# An antibody Fv against a Runella LytTR-type domain

An arginine on one of the target's strands lay at the heart of this site, contacted by both the antibody's heavy chain (HC) and light chain (LC). The target was an HTH LytTR-type domain-containing protein from Runella.

Target sequence: MNLLPTSPGSTVTLLKDTPGTISLLRGSVTIGYDDIVRLEGESNYTRFVLANGRTLLTSRNIGFYESLLPENFLRVHKRCILNRAYVTEKCKGYVRMSDGAEVEVARRKRRIVKTRNA

Starting Fv: VH: EVKLVESGGGLGQPGGSLRLSCATSGFTFGDFAMNWARQPPGKALEWLGFITNEIAKSTTEYSASVKGRFTISRDNSQGILYLQMNTLRAEDSATYYCARASTEGLAYWGQGTSVTVSS VL: DVLMTQTPLSLPVSLGDQASISCRFSQSLLDGNENWDFEWYLQKSGQSPKLLIYKVSNRASGVPDRFSGSGSGTDFTLKISRVEAEDLGVYYCFQADLYTGTFGGGTKLEIK

The predicted pose of the binder on its target:
Amino acid sequence: MNLLPTSPGSTVTLLKDTPGTISLLRGSVTIGYDDIVRLEGESNYTRFVLANGRTLLTSRNIGFYESLLPENFLRVHKRCILNRAYVTEKCKGYVRMSDGAEVEVARRKRRIVKTRNA
Amino acid sequence: EVKLVESGGGLGQPGGSLRLSCATSGFTFGDFAMNWARQPPGKALEWLGFITNEIAKSTTEYSASVKGRFTISRDNSQGILYLQMNTLRAEDSATYYCARASTEGLAYWGQGTSVTVSS
Amino acid sequence: DVLMTQTPLSLPVSLGDQASISCRFSQSLLDGNENWDFEWYLQKSGQSPKLLIYKVSNRASGVPDRFSGSGSGTDFTLKISRVEAEDLGVYYCFQADLYTGTFGGGTKLEIK
Repeated sequence: MNLLPTSPGSTVTLLKDTPGTISLLRGSVTIGYDDIVRLEGESNYTRFVLANGRTLLTSRNIGFYESLLPENFLRVHKRCILNRAYVTEKCKGYVRMSDGAEVEVARRKRRIVKTRNA
Repeated sequence: EVKLVESGGGLGQPGGSLRLSCATSGFTFGDFAMNWARQPPGKALEWLGFITNEIAKSTTEYSASVKGRFTISRDNSQGILYLQMNTLRAEDSATYYCARASTEGLAYWGQGTSVTVSS
Repeated sequence: DVLMTQTPLSLPVSLGDQASISCRFSQSLLDGNENWDFEWYLQKSGQSPKLLIYKVSNRASGVPDRFSGSGSGTDFTLKISRVEAEDLGVYYCFQADLYTGTFGGGTKLEIK
């Protein structure tokens, strides 16, 4: 059982972000934005739903991540941040994601979802 | 309903190759990551690798036991998952399964296809 | 390296017994084992594996409530409150992280 190394050339990466990725679990895990389908809030925890069908649970609330993710990640209600790249269908009041999930979109967020590409 | 059917198994020679297929139906294949696993006769299940969905660019990862010898690929237009097995070894003799990934684990499995590599 | 060990290898029971199956990791990975997916599967003779439990404790669709999963840290457990004939077979735990997956060695639940 191996985790992906999270410190490629650690001294070189200390002062610069690795493009297109987010570091989690105190740097032990690095995940590309393109591998993230959505984030789901679970009480004080956040579950990352990944493109390989797996999940990763972190000890931060979902709001902590909102400012750490690029523009294609949209907070669609208090317990969900979705990656627009993985929206497969836009419906009234919800979107369907590539993993088959139907995600409710809060009323005040529906306009933003409708006017942007998935 | 969701259906997965493996095929392409049979007798192989050491150092040779086989290509397994997993035909799928009942879901939008390109939206889902897919997995391969195997089970040697009388032994435990062994995870072999996955391939991510089309949006995630169909990237692959492999167990150490098959990395460099096996290649997972997919044809999203036909709904078929593939396992290319090169440099076959006797220890590759097993029943091979495909499975569909989801956040609720591997809920859908094929019935398996048998591979025997002569020792 | 984290080693995952499933016990027992064989678990003989009478119908109606409670059964308990364990998967243990050689060390606690708060950054790994508890944060990643952990699942239980049943494989009946001649059949494909069937998902029973995902995310440590969630029953998959159609799985009876006599099955329960629990665990944290290094120890994860599947319990069957009253074993029925349809529960016989080989049980596997499975840990899935970002790039890999690992099945346990299996536990054969069998009569007597």

Every structure and binding effect described here was computed, not measured. Numbering is sequential along each chain, and residues without an HC or LC label belong to the target.

At the start, that arginine, Arg54, met HC Phe50, LC Asp37 and CDR-L3. CDR-L1 ran along Thr55 to Leu57, while the HC loops reached Gly53, Tyr86 and Ser98.

## CDR-L3 and neighbouring loops

In silico, the first step, LC Tyr99Asn, sharply lowered affinity. The tyrosine had only grazed Thr30 and Arg54, yet the variant could not be placed reliably on the target. The ring may have supported the loop's shape.

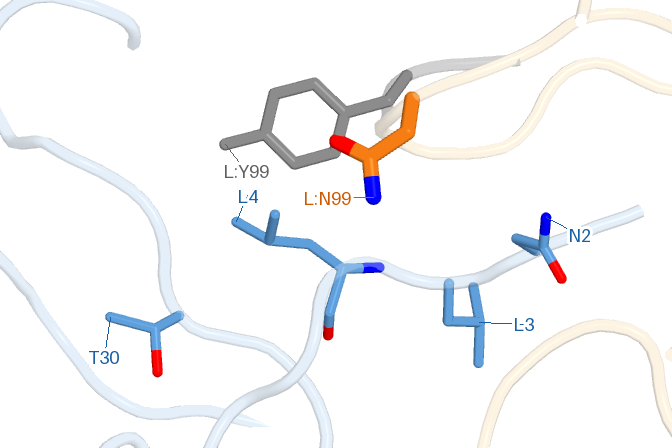
LC Tyr99Asn overlaid on the earlier pose near Leu3, Leu4 and Thr30, with the old side chain gray, the new one orange and target residues blue. Dashes in these pictures mark polar contacts in a single prediction; a bond that most other predictions lack is treated as absent in the text.

HC Asn53Pro with LC Asn35Gln was computed to be far worse than the running best. HC Asn53 had brushed Ala51, Tyr86 and Ser98, while LC Asn35 had packed against Leu57 and hydrogen-bonded to its backbone. No dependable pose emerged, and this step could not apportion the blame.

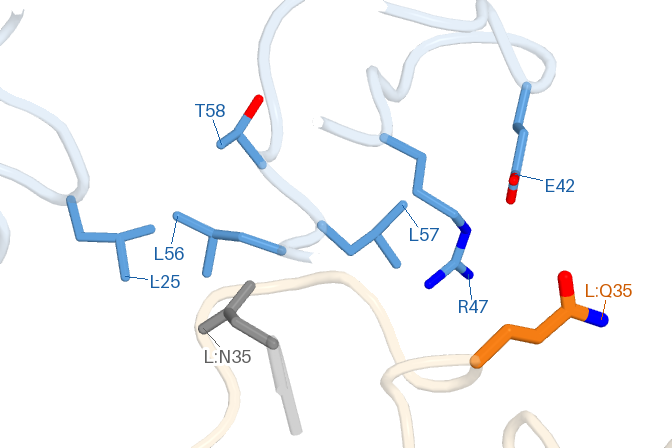
LC Asn35Gln overlaid on the earlier pose near Leu25, Leu56 and Leu57.

Judged against the running best, LC Leu98Ile with LC Gly101Asp had a much looser predicted hold. LC Leu98 had made a backbone hydrogen bond to Asn52, and LC Gly101 had skimmed Arg54. The variant's placement was uncertain; either a β-branched residue or a carboxylate replacing glycine might have distorted the loop.

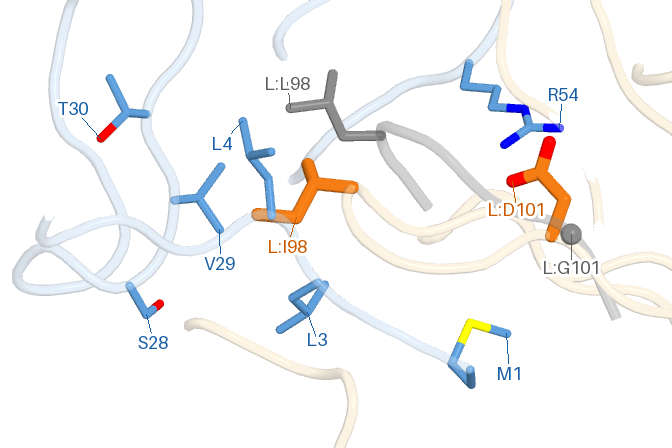
LC Leu98Ile and LC Gly101Asp overlaid on the earlier pose near Val29, Thr30 and Arg54.

## CDR-H1 and the surroundings of Arg54

HC Asp31Asn made the binder more potent in the prediction and was carried forward. The aspartate had simply rested against Ser98; the asparagine kept that contact and added a hydrogen bond to its backbone. An amide can donate a hydrogen bond where a carboxylate cannot, which probably explained the gain. Elsewhere, HC Ile55 picked up Ser98 and LC Asn35 stopped packing against Leu57.

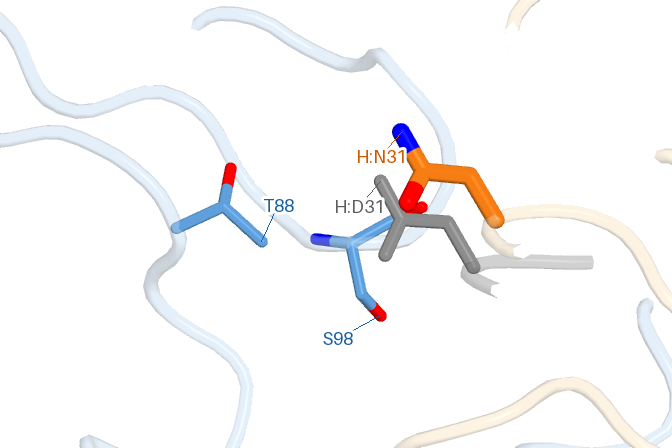
HC Asp31Asn beside Thr88 and Ser98.

In silico, HC Ser102Gly with LC Leu29Val left affinity about the same, and neither was kept. Before and after, the HC position lightly touched Gly53 and Arg54, and the LC position Ser28. HC Ile55 lost its Ser98 contact without evident cost.

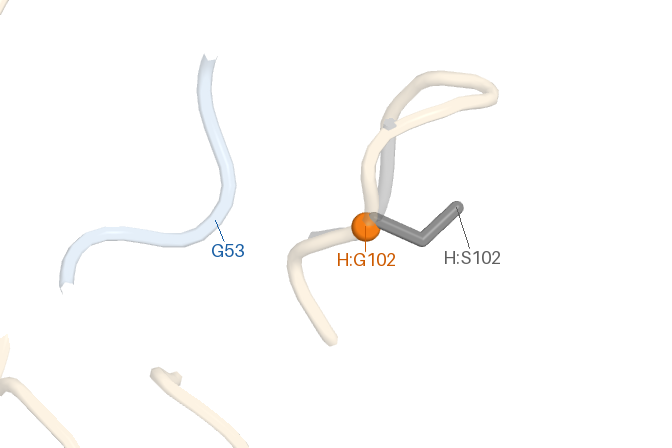
HC Ser102Gly beside Gly53.

HC Phe32Ile was computed to be roughly equivalent to the running best and was set aside. The ring's contact with Asp99 had been marginal, so it apparently mattered little that isoleucine found no lasting partner.

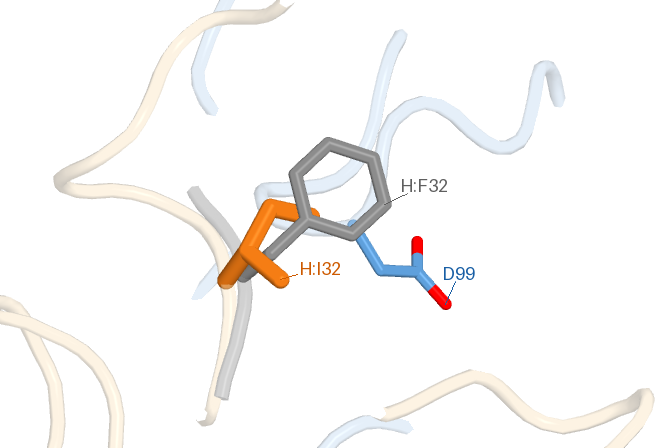
HC Phe32Ile beside Asp99.

Against the running best, HC Leu106Met had a looser modelled hold. Leucine had just reached Arg54, whereas methionine made no consistent contact. The LC Asp37 salt bridge to Arg54 also disappeared, as did packing of LC Leu98 against Leu50 and HC Ile55 against Ser98, suggesting an indirect disturbance.

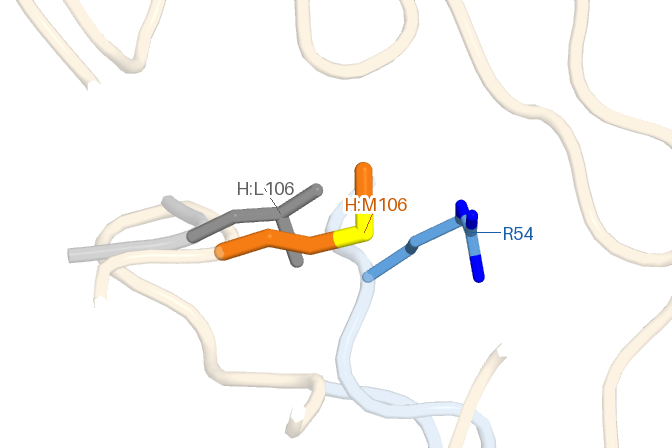
HC Leu106Met beside Arg54.

HC Gly105Tyr was predicted to render the binder far less potent. The glycine had sat at the edge of Arg54, and the variant yielded no trustworthy pose. Perhaps the ring had no room, or the loop needed glycine's flexibility.

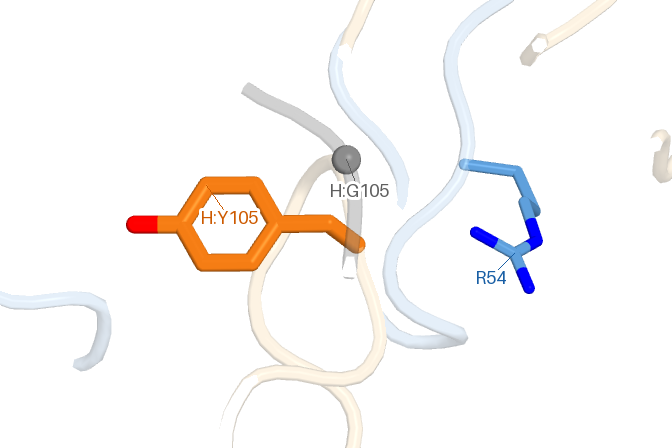
HC Gly105Tyr beside Arg54.

## Along Leu50 to Leu57 and its margins

In silico, LC Asn35Tyr with LC Asp97Gly hardly altered affinity, and the running best stood. The tyrosine added packing against Leu57, and the two positions kept their backbone hydrogen bonds to Leu57 and Asn52, respectively. Reliance on the main chain may explain that tolerance.

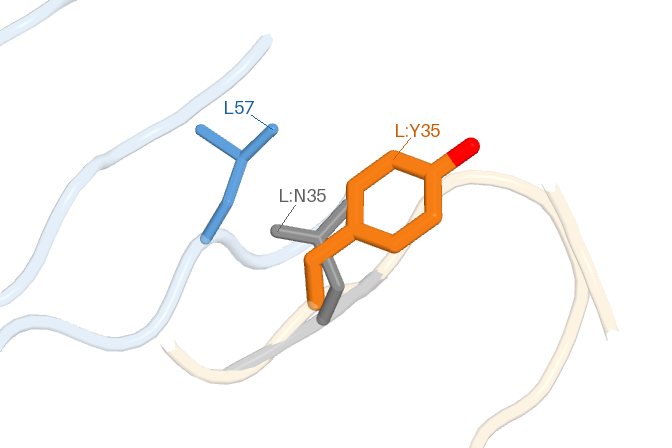
LC Asn35Tyr beside Leu57.

HC Ile55Ala with LC Leu98Tyr came out about level in the calculation and was not retained. The alanine kept Tyr86 but lost Ser98. The tyrosine gave up Ile31 while gaining a hydrogen bond to Asp35 and packing against Asn52. Gains and losses may have cancelled.

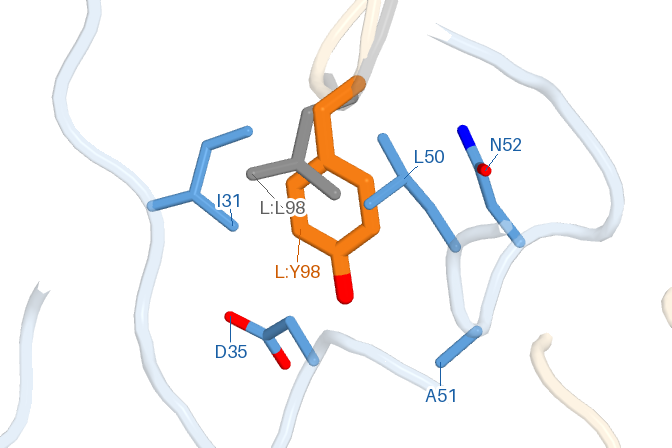
LC Leu98Tyr among Ile31, Asp35, Leu50 and Asn52.

With LC Leu29Arg, the predicted hold was neither firmer nor looser, so the running best stayed. Arginine, like leucine, merely grazed Ser28, and its charge found no partner on the target.

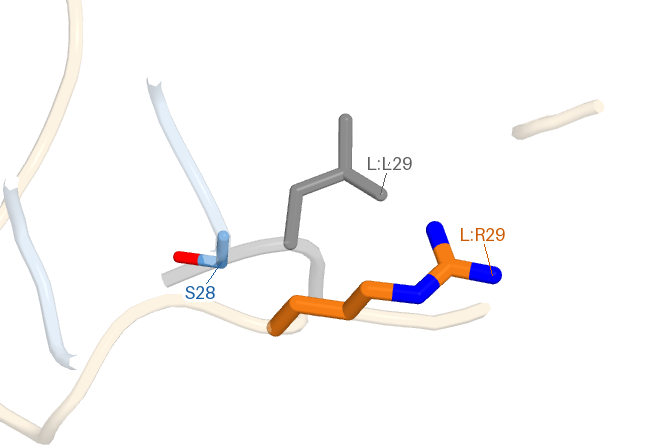
LC Leu29Arg beside Ser28.

HC Thr103Ser with LC Asn35Gln made the binder more potent in the model, and both were carried forward. Serine, lacking threonine's methyl, lost packing against Val49 and Thr55 but kept the backbone bond to Gly53; glutamine kept the one to Leu57. Farther away, HC Asn53 traded a hydrogen bond to Ser98 for bonds to Tyr86 and the Ala51 backbone, HC Ile55 exchanged Ser98 for Ala85, and HC Ala56 eased off Tyr86.

That resettling of CDR-H2 may have supplied the gain, though neither mutation could be credited alone. It also made HC Asn53Pro the likelier culprit in the second step.

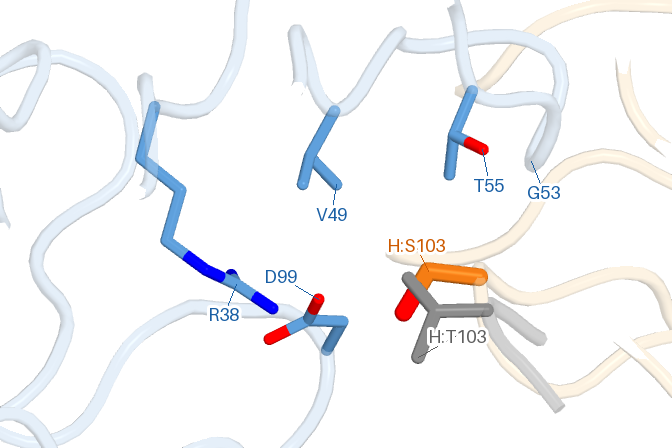
HC Thr103Ser near Val49, Gly53 and Thr55.

## The outer contacts of CDR-H1, CDR-H2 and CDR-L1

In silico, HC Asn31Tyr with LC Leu30Tyr lowered affinity. The HC tyrosine lay against Thr88 and Ser98 but forfeited the bond to the Ser98 backbone, while the LC tyrosine met Leu25 as leucine had. Among other shifts, HC Asn53 lost its bond to Ala51 and LC Asp37 gained a backbone bond to Thr55. The losses plausibly dominated, but the mutations were not tested separately.

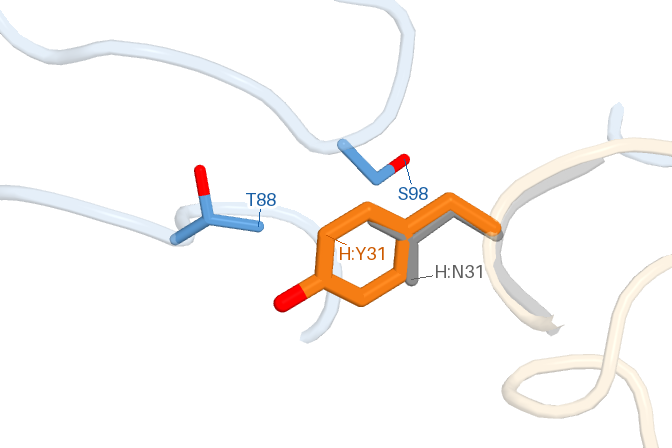
HC Asn31Tyr beside Thr88 and Ser98.

HC Ala56Val was computed to be worse than the running best. Valine pressed against Asp34 and Ala51, which alanine had only brushed, but HC Thr52 lost Ala51 and HC Asn53 lost its bonds to Ala51 and Tyr86. The extra bulk seemed to lever the loop away.

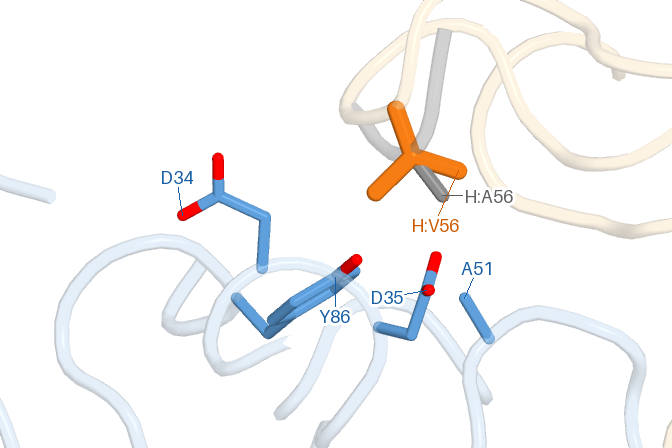
HC Ala56Val among Asp34, Asp35, Ala51 and Tyr86.

Judged against the running best, HC Lys57Asn with LC Asn33Met had much the same predicted hold and was not adopted. The HC position lost a faint contact with Asp34, and methionine kept the packing against Tyr45 without the hydrogen bond. New contacts between the LC and target N-termini may have offset this and the loss of HC Asn53's bond to Tyr86.

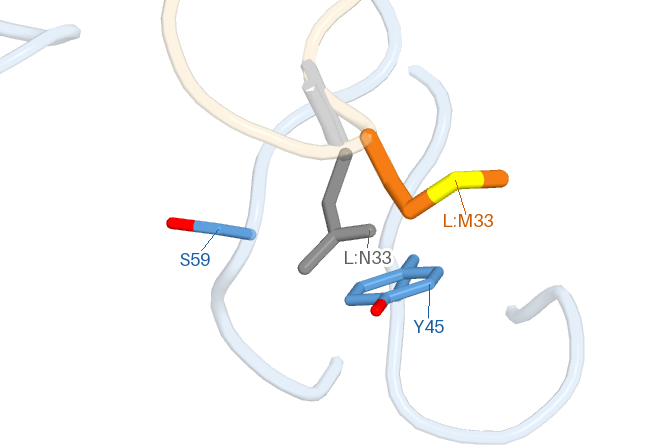
LC Asn33Met beside Tyr45 and Ser59.

## The whole interface

The overall best design carried HC Asp31Asn, HC Thr103Ser and LC Asn35Gln, and was predicted to bind far better than the start.

Final Fv: VH: EVKLVESGGGLGQPGGSLRLSCATSGFTFGNFAMNWARQPPGKALEWLGFITNEIAKSTTEYSASVKGRFTISRDNSQGILYLQMNTLRAEDSATYYCARASSEGLAYWGQGTSVTVSS VL: DVLMTQTPLSLPVSLGDQASISCRFSQSLLDGNEQWDFEWYLQKSGQSPKLLIYKVSNRASGVPDRFSGSGSGTDFTLKISRVEAEDLGVYYCFQADLYTGTFGGGTKLEIK

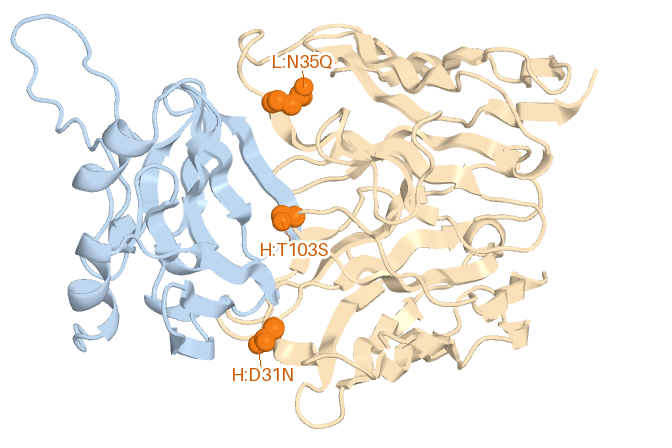
The final complex, with the target pale blue, the binder pale orange and the mutated side chains as orange spheres.

The predictions favored a binder that gripped Asn52 to Leu57 through backbone hydrogen bonds from HC Ser103, LC Gln35 and CDR-L3. Aromatic HC Phe50 and LC Trp36 and acidic LC Asp37 completed that core, although none was varied. On the HC flank, they favored amides able to bond to the target's backbone: HC Asn31 at Ser98 and, less directly tested, HC Asn53 at Ala51.

They also favored keeping HC Ala56 and HC Gly105 small and leaving LC Tyr99 and HC Leu106 alone, however slight their contacts looked. Proline at HC 53, tyrosine at HC 31 and aspartate at LC 101 were suspect, each only as half of a pair. LC 29 tolerated change without benefit, and extra packing was best avoided where it cost hydrogen bonds to the target's backbone.